# Binder Variants Against an Immunity Protein 30 Domain

The target is an immunity protein 30 domain-containing protein from Burkholderia.

Target sequence: MTTAADQIIAALNAFVADSDSDTRNVRDLYDILGDTFQMLPVEDKIRVVPAMFDIMERAPDADLGSPGPLVHAIESLGIAAYEQRLIESVRNRPMYLNLWMVNRILNANTNTTERAPLLNLLRGVREHPLAANVIQEAERFLEHQEKCSEG

Starting binder sequence: DELEERIINLFANNPSPASPELVKKSEEEKKEIRGLYDDFKERLKKNGSAKEADLLREFDYFLKNYVD

Folding the sequences together gives this model.
């Protein structure tokens, strides 16, 4: 039996980012993650999360928003629902939006012990074999976090 | 584009709105953010690109969660 969540996952898995458009990807993703997604039970929304990160990882150079529908959908579930998959996503393929999301978790957390693994994840981007295009973004996020801990 | 970069950095430098520790902005911060919003909205009236409309949608989301 195919559920509404299964249909949304299938649509996300079939999504192909247009590297030449600055608006079509965002529009198409809002359509997929529209009212049907918003009305899903929380446990079903959580089932959709891996497919959303998969898009980021397979289209790292595409314009997916600022931050756009993927990030909004994932963040609405709360950090506990997605943090481990986010860490896996950055390990697989650092890209602007998953690094952006790490920075957002750090912005919300003042606990030094809980922050350290995420800071180390950002620090590792410099040496990541697939991350050349986002090293400056990772460094900018690290600079932001260092500035905040000084104040 | 300088204005767009400022707006995007504003979004990136704040916690998630679903964070249990989200703190409302001060009145001085709200005034600065609303000024930036007004500047961008005026630009959109003159230009009207689909990309700028998408960024305005993100800014409306930001205002709802962090200012209003």
């Amino acid at each position: 039996m195919t559920t509404a969540a299964d249909q949304i996952i299938a649509a996300l898995n079939a999504f192909v980012a247009d590297s030449d458009s600055d608006t079509r990807n965002v529009r198409d993703l809002y359509d997929i993650l529209g009212d049907t997604f918003q009305m899903l039970p929380v446990e079903d929304k959580i089932r959709v999360v891996p497919a959303m990160f998969d898009i980021m990882e397979r289209a790292p150079d595409a314009d997916l928003g600022s931050p756009g529908p993927l990030v909004h959908a994932i963040e609405s579930l709360g950090i506990a629902a997605y943090e481990q998959r986010l860490i896996e996503s950055v390990r697989n393929r650092p890209m602007y939006l998953n690094l952006w999301m790490v920075n957002r978790i750090l912005n919300a957390n003042t606990n030094t012990t809980e922050r350290a693994p995420l800071l180390n994840l950002l620090r590792g981007v410099r040496e990541h074999p697939l991350a050349a295009n986002v090293i400056q973004e990772a460094e900018r996020f690290l600079e932001h976090q260092e500035k905040c801990s000084e104040g | 584009d300088e204005l767009e970069e400022r707006i995007i950095n504003l979004f990136a430098n704040n916690p998630s709105p679903a964070s249990p520790e989200l703190v409302k902005k001060s009145e001085e911060e709200k005034k600065e953010i609303r000024g930036l919003y007004d500047d961008f909205k005026e630009r959109l009236k003159k230009n009207g690109s689909a990309k700028e409309a998408d960024l305005l949608r993100e800014f409306d989301y930001f205002l709802k969660n962090y200012v209003d």

All structures and outcomes here are computed rather than measured, with each effect drawn from a comparison of scores for modelled interfaces.

## Variant 1

What happens when the binder's loop residue Glu21 is swapped to Lys?

Prediction: The variant is level with the starting design by the score, so the swap is not kept. Glu21 only grazes the target's Ala108, and lysine adds equally faint contacts with Asn109 and Thr110. Charge seems to matter little at this edge of the interface.

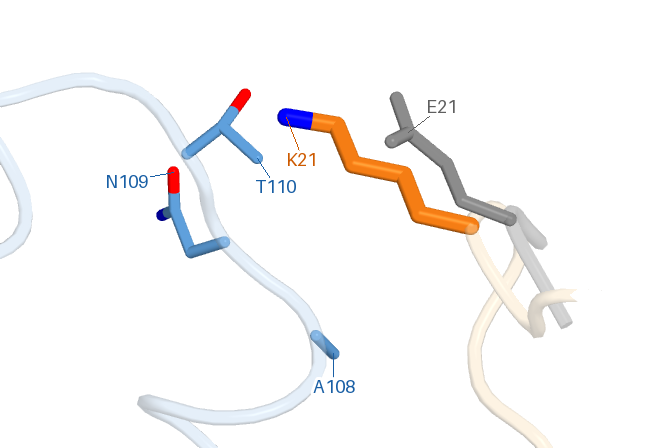
Glu21 to Lys, with the old side chain in gray, the new one in orange and the target's Ala108, Asn109 and Thr110 in blue. In every panel, a dashed line is a polar contact in that particular model; the description keeps to bonds found in a majority of the models.

## Variant 2

How does the binder respond to Phe11 to Ala, in its first helix?

Prediction: This swap is expected to reduce affinity and is dropped. Phe11 makes a backbone hydrogen bond to the target's Arg104, whereas the alanine variant cannot be placed reliably on the target. Alanine has the same backbone atoms, so the ring may help hold this part of the binder in position.

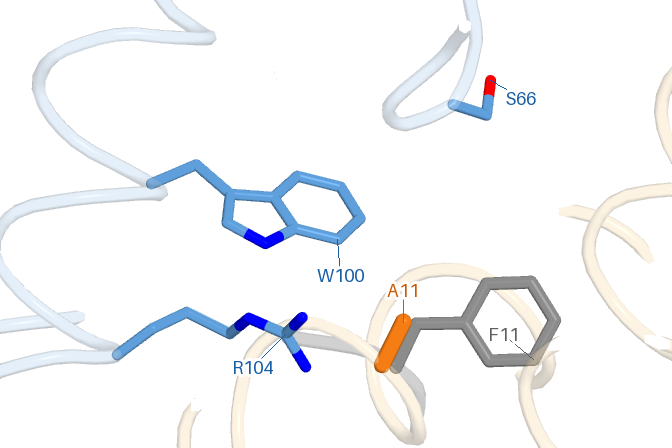
Phe11 to Ala, near the target's Ser66, Trp100 and Arg104.

## Variant 3

What does Asp54 to Leu do in the binder's third helix?

Prediction: The variant is superior by the score and becomes the best design so far. Aspartate only brushes the target's Thr23 and Val26, while leucine rests against both. Valine and the methyl group of threonine offer a nonpolar surface, which probably suits a hydrocarbon side chain better than a carboxylate that needs water or polar partners.

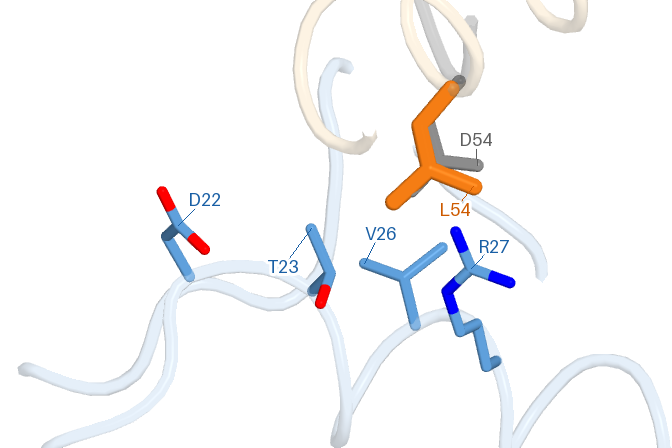
Asp54 to Leu, beside the target's Asp22, Thr23, Val26 and Arg27.

## Variant 4

With Leu54 in place, what follows from Ser16 to Pro in the loop after the binder's first helix?

Prediction: The swap is expected to enhance affinity greatly, and it joins Leu54 in the best design so far. Serine lies against the target's Glu75. Proline keeps that contact and adds Ile79 and Arg104, while the binder's Pro17 also settles against Glu75. The new ring likely helps by covering nonpolar surface and by stiffening the loop, now three prolines in a row, so that less freedom is lost on binding.

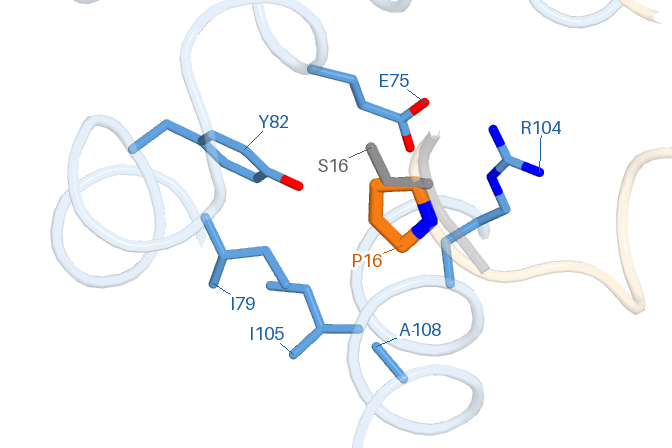
Ser16 to Pro, among the target's Glu75, Ile79, Tyr82, Arg104, Ile105 and Ala108.

## Variant 5

How does Asn14 to Phe, earlier in the same binder loop, compare?

Prediction: By the score, it is inferior to the best design so far, and Asn14 stays. Both residues form backbone hydrogen bonds to the target's Arg104 and Asn107, so the contacts do not explain the result. One possibility is that asparagine, common in turns, supports the loop's shape better.

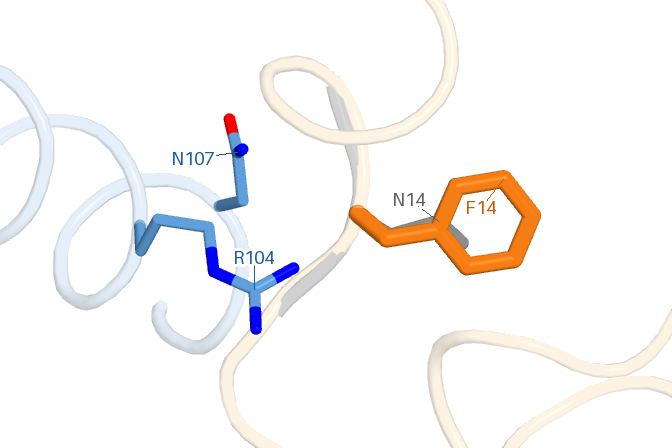
Asn14 to Phe, with the target's Arg104 and Asn107.

## Variant 6

What is the effect of Ala50 to Pro in the binder's third helix?

Prediction: Expected affinity is essentially unchanged, and alanine is retained. Either residue makes only glancing contact with the target's Thr23. Proline often disrupts helices because it lacks a backbone NH, but it appears to be tolerated here.

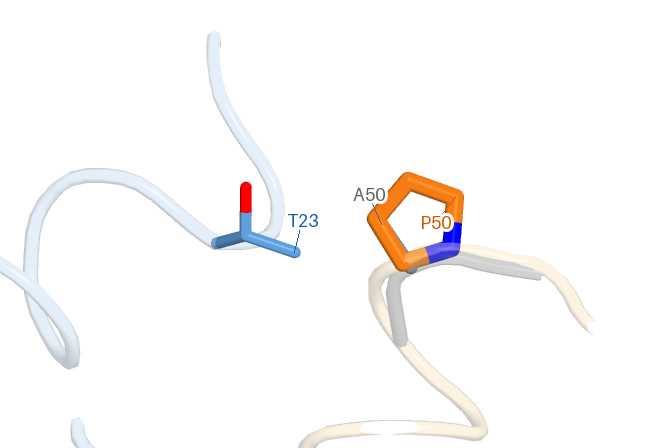
Ala50 to Pro, next to the target's Thr23.

## Variant 7

How does the design fare with Pro15 to Tyr in the binder's loop?

Prediction: It is far inferior by the score, and the swap is discarded. Pro15 sits against the target's Asn107 and Ala108 and makes a backbone hydrogen bond to Arg104. Tyrosine keeps the bond and the Ala108 contact but loses Asn107. It also frees a backbone that proline restrains, which may add to the cost.

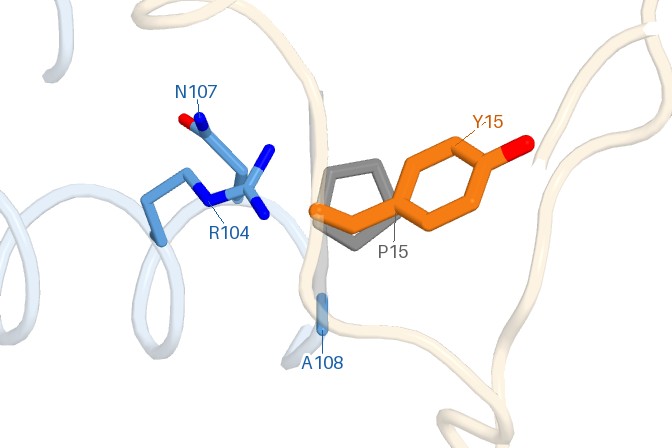
Pro15 to Tyr, facing the target's Arg104, Asn107 and Ala108.

## Variant 8

What comes of swapping Glu58 to Met in the binder's third helix?

Prediction: A large reduction in affinity is expected, so Glu58 remains. Glutamate hydrogen bonds to the target's Tyr30 and His72 and lies against Ser66 and His72. With methionine, no trustworthy binding arrangement emerges. Its length is similar but its sulfur is a poor hydrogen bond acceptor, suggesting that the carboxylate helps anchor this helix.

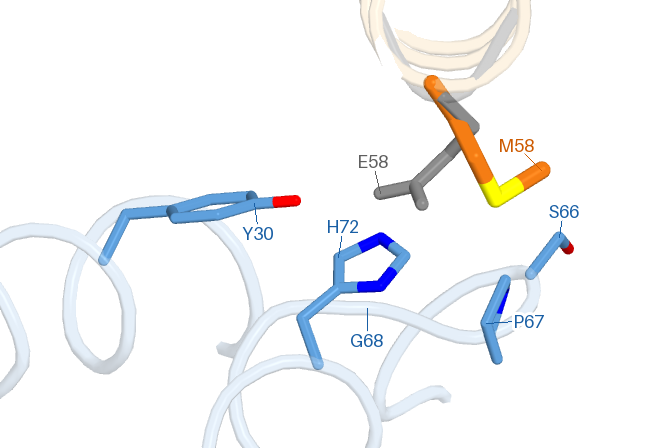
Glu58 to Met, laid onto the earlier design's pose, with the target's Tyr30, Ser66, Pro67, Gly68 and His72.

## Variant 9

Back in the binder's loop, what does Pro15 to Gln do?

Prediction: This variant is inferior by the score and is set aside, though the loss is smaller than with tyrosine. Glutamine preserves the backbone bond to the target's Arg104 and the contacts with Asn107 and Ala108. Since the partners are unchanged, the cost may come from losing proline's rigidity.

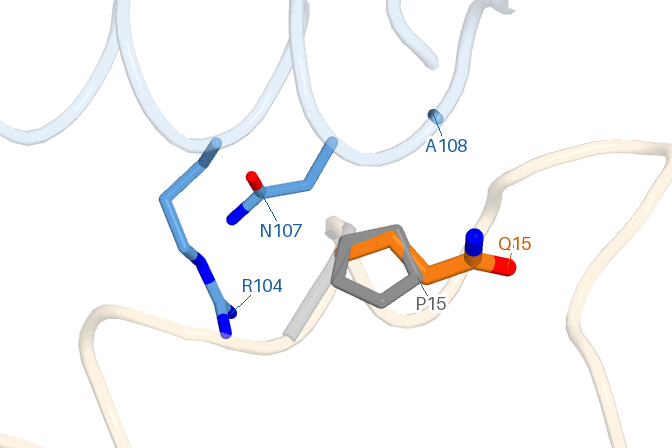
Pro15 to Gln, alongside the target's Arg104, Asn107 and Ala108.

## Variant 10

What results from Asn14 to Tyr in that loop?

Prediction: The swap is expected to reduce affinity and is not carried forward. The backbone bonds to the target's Arg104 and Asn107 persist, and the binder's Pro16 even gains contact with Ile105. As with phenylalanine, the contacts offer no explanation, although an aromatic side chain may fit the loop's shape less well than asparagine.

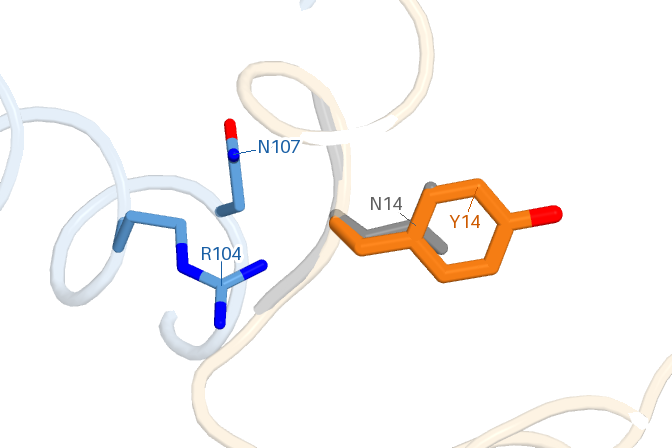
Asn14 to Tyr, near the target's Arg104 and Asn107.

## Variant 11

Further along the binder's loop, how does Ala18 to Phe perform?

Prediction: The score is about equal to that of the best design so far, which keeps Ala18. Alanine skims the target's Glu75, Ser76 and Gly78, while phenylalanine finds no consistent partner on the target. A larger hydrophobic group seems to add little when it has no surface to settle on.

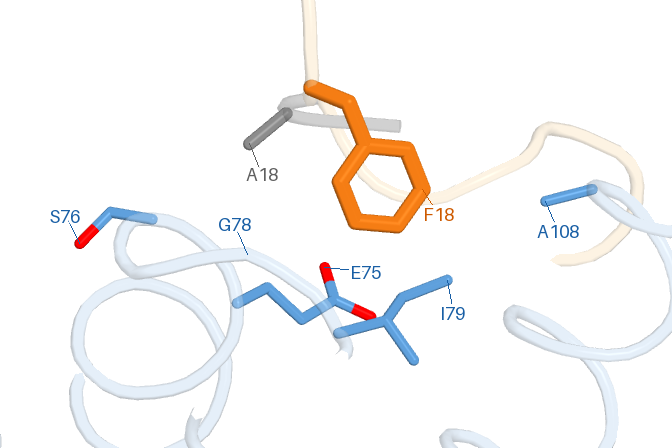
Ala18 to Phe, with the target's Glu75, Ser76, Gly78, Ile79 and Ala108.

## Variant 12

What happens with Phe11 to Tyr in the binder's first helix?

Prediction: The variant is inferior by the score, so Phe11 stays. Tyrosine keeps the backbone bond to the target's Arg104 and adds contacts with Pro67, His72 and Trp100. The binder's Glu4 gains a hydrogen bond to the target's Ser66, and its Lys51 bonds to the backbone of Asp22 and meets Thr23.

However, the binder's Asn13 loses contact with the target's His144, and its Glu58 no longer lies snugly against His72. The added hydroxyl may shift how the binder sits, showing that new contacts need not improve the overall fit.

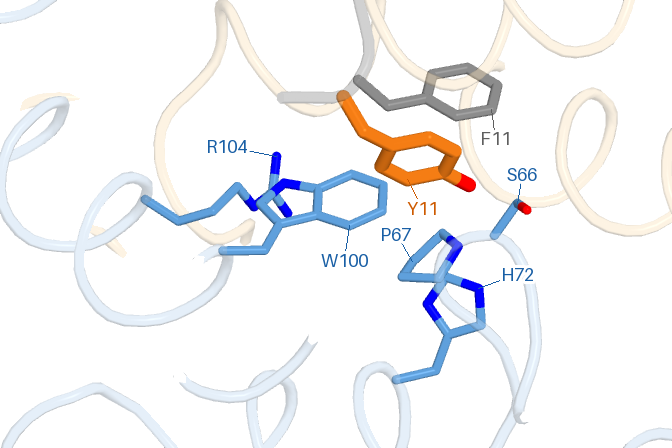
Phe11 to Tyr, among the target's Ser66, Pro67, His72, Trp100 and Arg104.

## Variant 13

How does Glu58 to Tyr affect the binder's third helix?

Prediction: Affinity is expected to fall sharply, and the swap is dropped. Tyrosine lies against the target's Pro67 and His72 and hydrogen bonds to Arg104, but gives up glutamate's bonds to Tyr30 and His72 and its contact with Ser66. Together with methionine, this suggests that the site depends on a carboxylate able to bond to both partners.

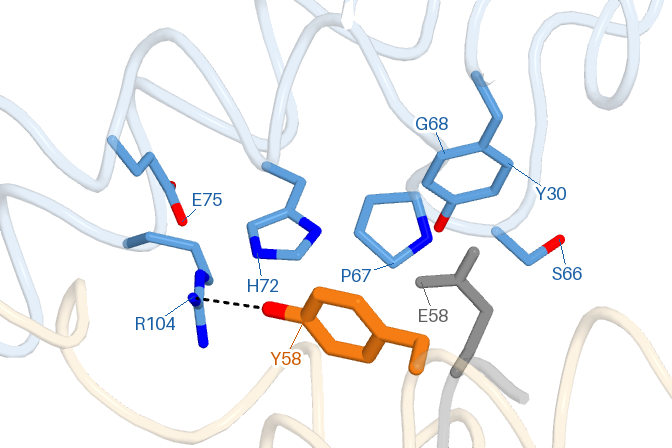
Glu58 to Tyr, surrounded by the target's Tyr30, Ser66, Pro67, Gly68, His72, Glu75 and Arg104.

## Variant 14

At the end of the binder's first helix, what does Asn13 to Leu do?

Prediction: By the score, the leucine variant is inferior, and it is not kept. Asparagine and leucine both rest against the target's His144, so the contacts leave the difference unexplained. Leucine may be less suited to the turn from helix into loop.

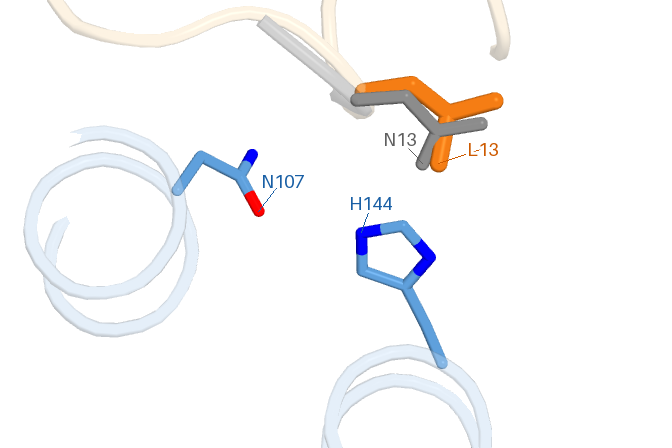
Asn13 to Leu, beside the target's Asn107 and His144.

## Variant 15

What is the outcome of Pro15 to Asp in the binder's loop?

Prediction: This swap is expected to reduce affinity substantially, so proline stays. Aspartate retains the backbone bond to the target's Arg104 and the Ala108 contact but loses Asn107, while the binder's Ala18 moves against Ser76. All three replacements remove proline's backbone restraint, and the two costliest also lose Asn107, so both features probably matter.

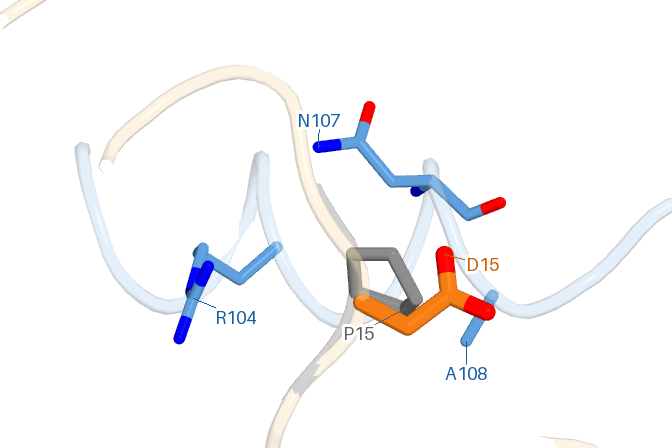
Pro15 to Asp, with the target's Arg104, Asn107 and Ala108.

## Variant 16

How does Asn13 to Gly, in the binder's first helix, compare?

Prediction: The variant is comparable by the score, and Asn13 is retained. Glycine trades asparagine's close contact with the target's His144 for faint ones with Asn107 and His144, so that close contact appears dispensable. Glycine and asparagine both adopt backbone angles common at helix ends more readily than leucine, which could account for the results here.

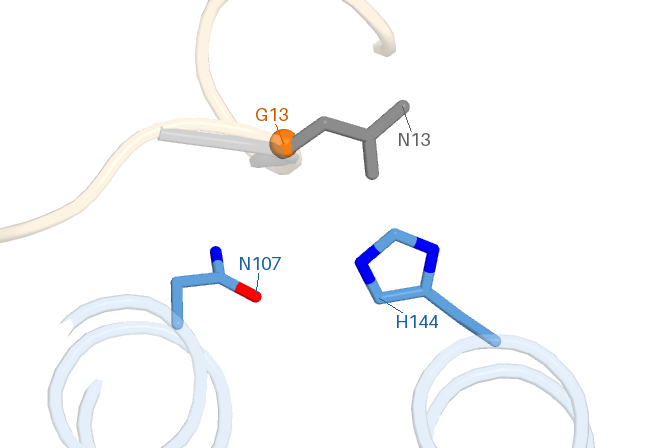
Asn13 to Gly, near the target's Asn107 and His144.

## Variant 17

What follows from Ala50 to Gln in the binder's third helix?

Prediction: No appreciable change in affinity is expected, and the best design so far stands. Alanine only grazes the target's Thr23, whereas glutamine reaches Arg27 with a hydrogen bond. Such a bond at the rim may merely replace bonds to water.

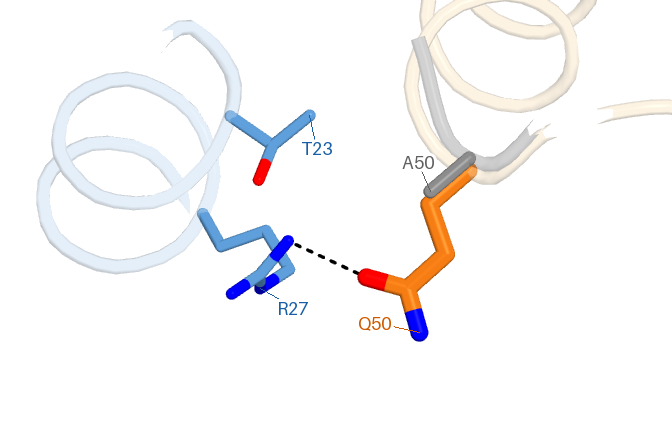
Ala50 to Gln, with the target's Thr23 and Arg27.

## The Final Design

The best design overall is variant 4, which carries Asp54 to Leu and Ser16 to Pro. It is far superior to the starting design by the score, and its interface is predicted with confidence.

Final binder sequence: DELEERIINLFANNPPPASPELVKKSEEEKKEIRGLYDDFKERLKKNGSAKEALLLREFDYFLKNYVD

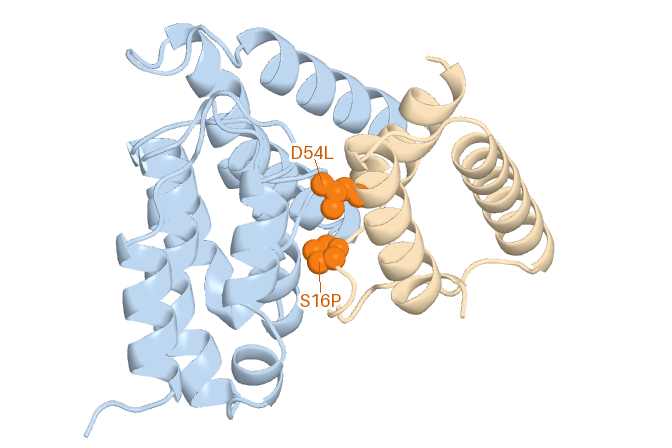
The whole final complex, with the target in pale blue, the binder in pale orange and the side chains that differ from the start as orange spheres.

## What This Target Wants From a Binder

The predictions favor a binder that holds two regions. In one, the backbone of binder residues 11, 12, 14 and 15 hydrogen bonds to the target's Asn103, Arg104 and Asn107, with Ala12 against Trp100. Side chains still matter here: Phe is preferred at 11, Asn at 14, and Asn or Gly at 13. Prolines at 15 and 16 probably stiffen the loop while fitting against the target, the first at Asn107 and Ala108 and the second at Glu75, Ile79 and Arg104.

In the other, the binder's third helix benefits from a carboxylate at 58, bonded to the target's Tyr30 and His72, and a nonpolar leucine at 54, against Thr23 and Val26. The binder's Lys51 forms a salt bridge with the target's Asp63, Arg57 lies against Tyr30, Tyr61 meets His72 and Tyr66 bonds to Arg104, though none of these was varied.

Binder positions 18, 21 and 50 tolerate the swaps tried without any clear gain. The predictions argue most strongly against replacing Glu58 or Pro15, and also against Ala or Tyr at 11, Leu at 13 and aromatic side chains at 14.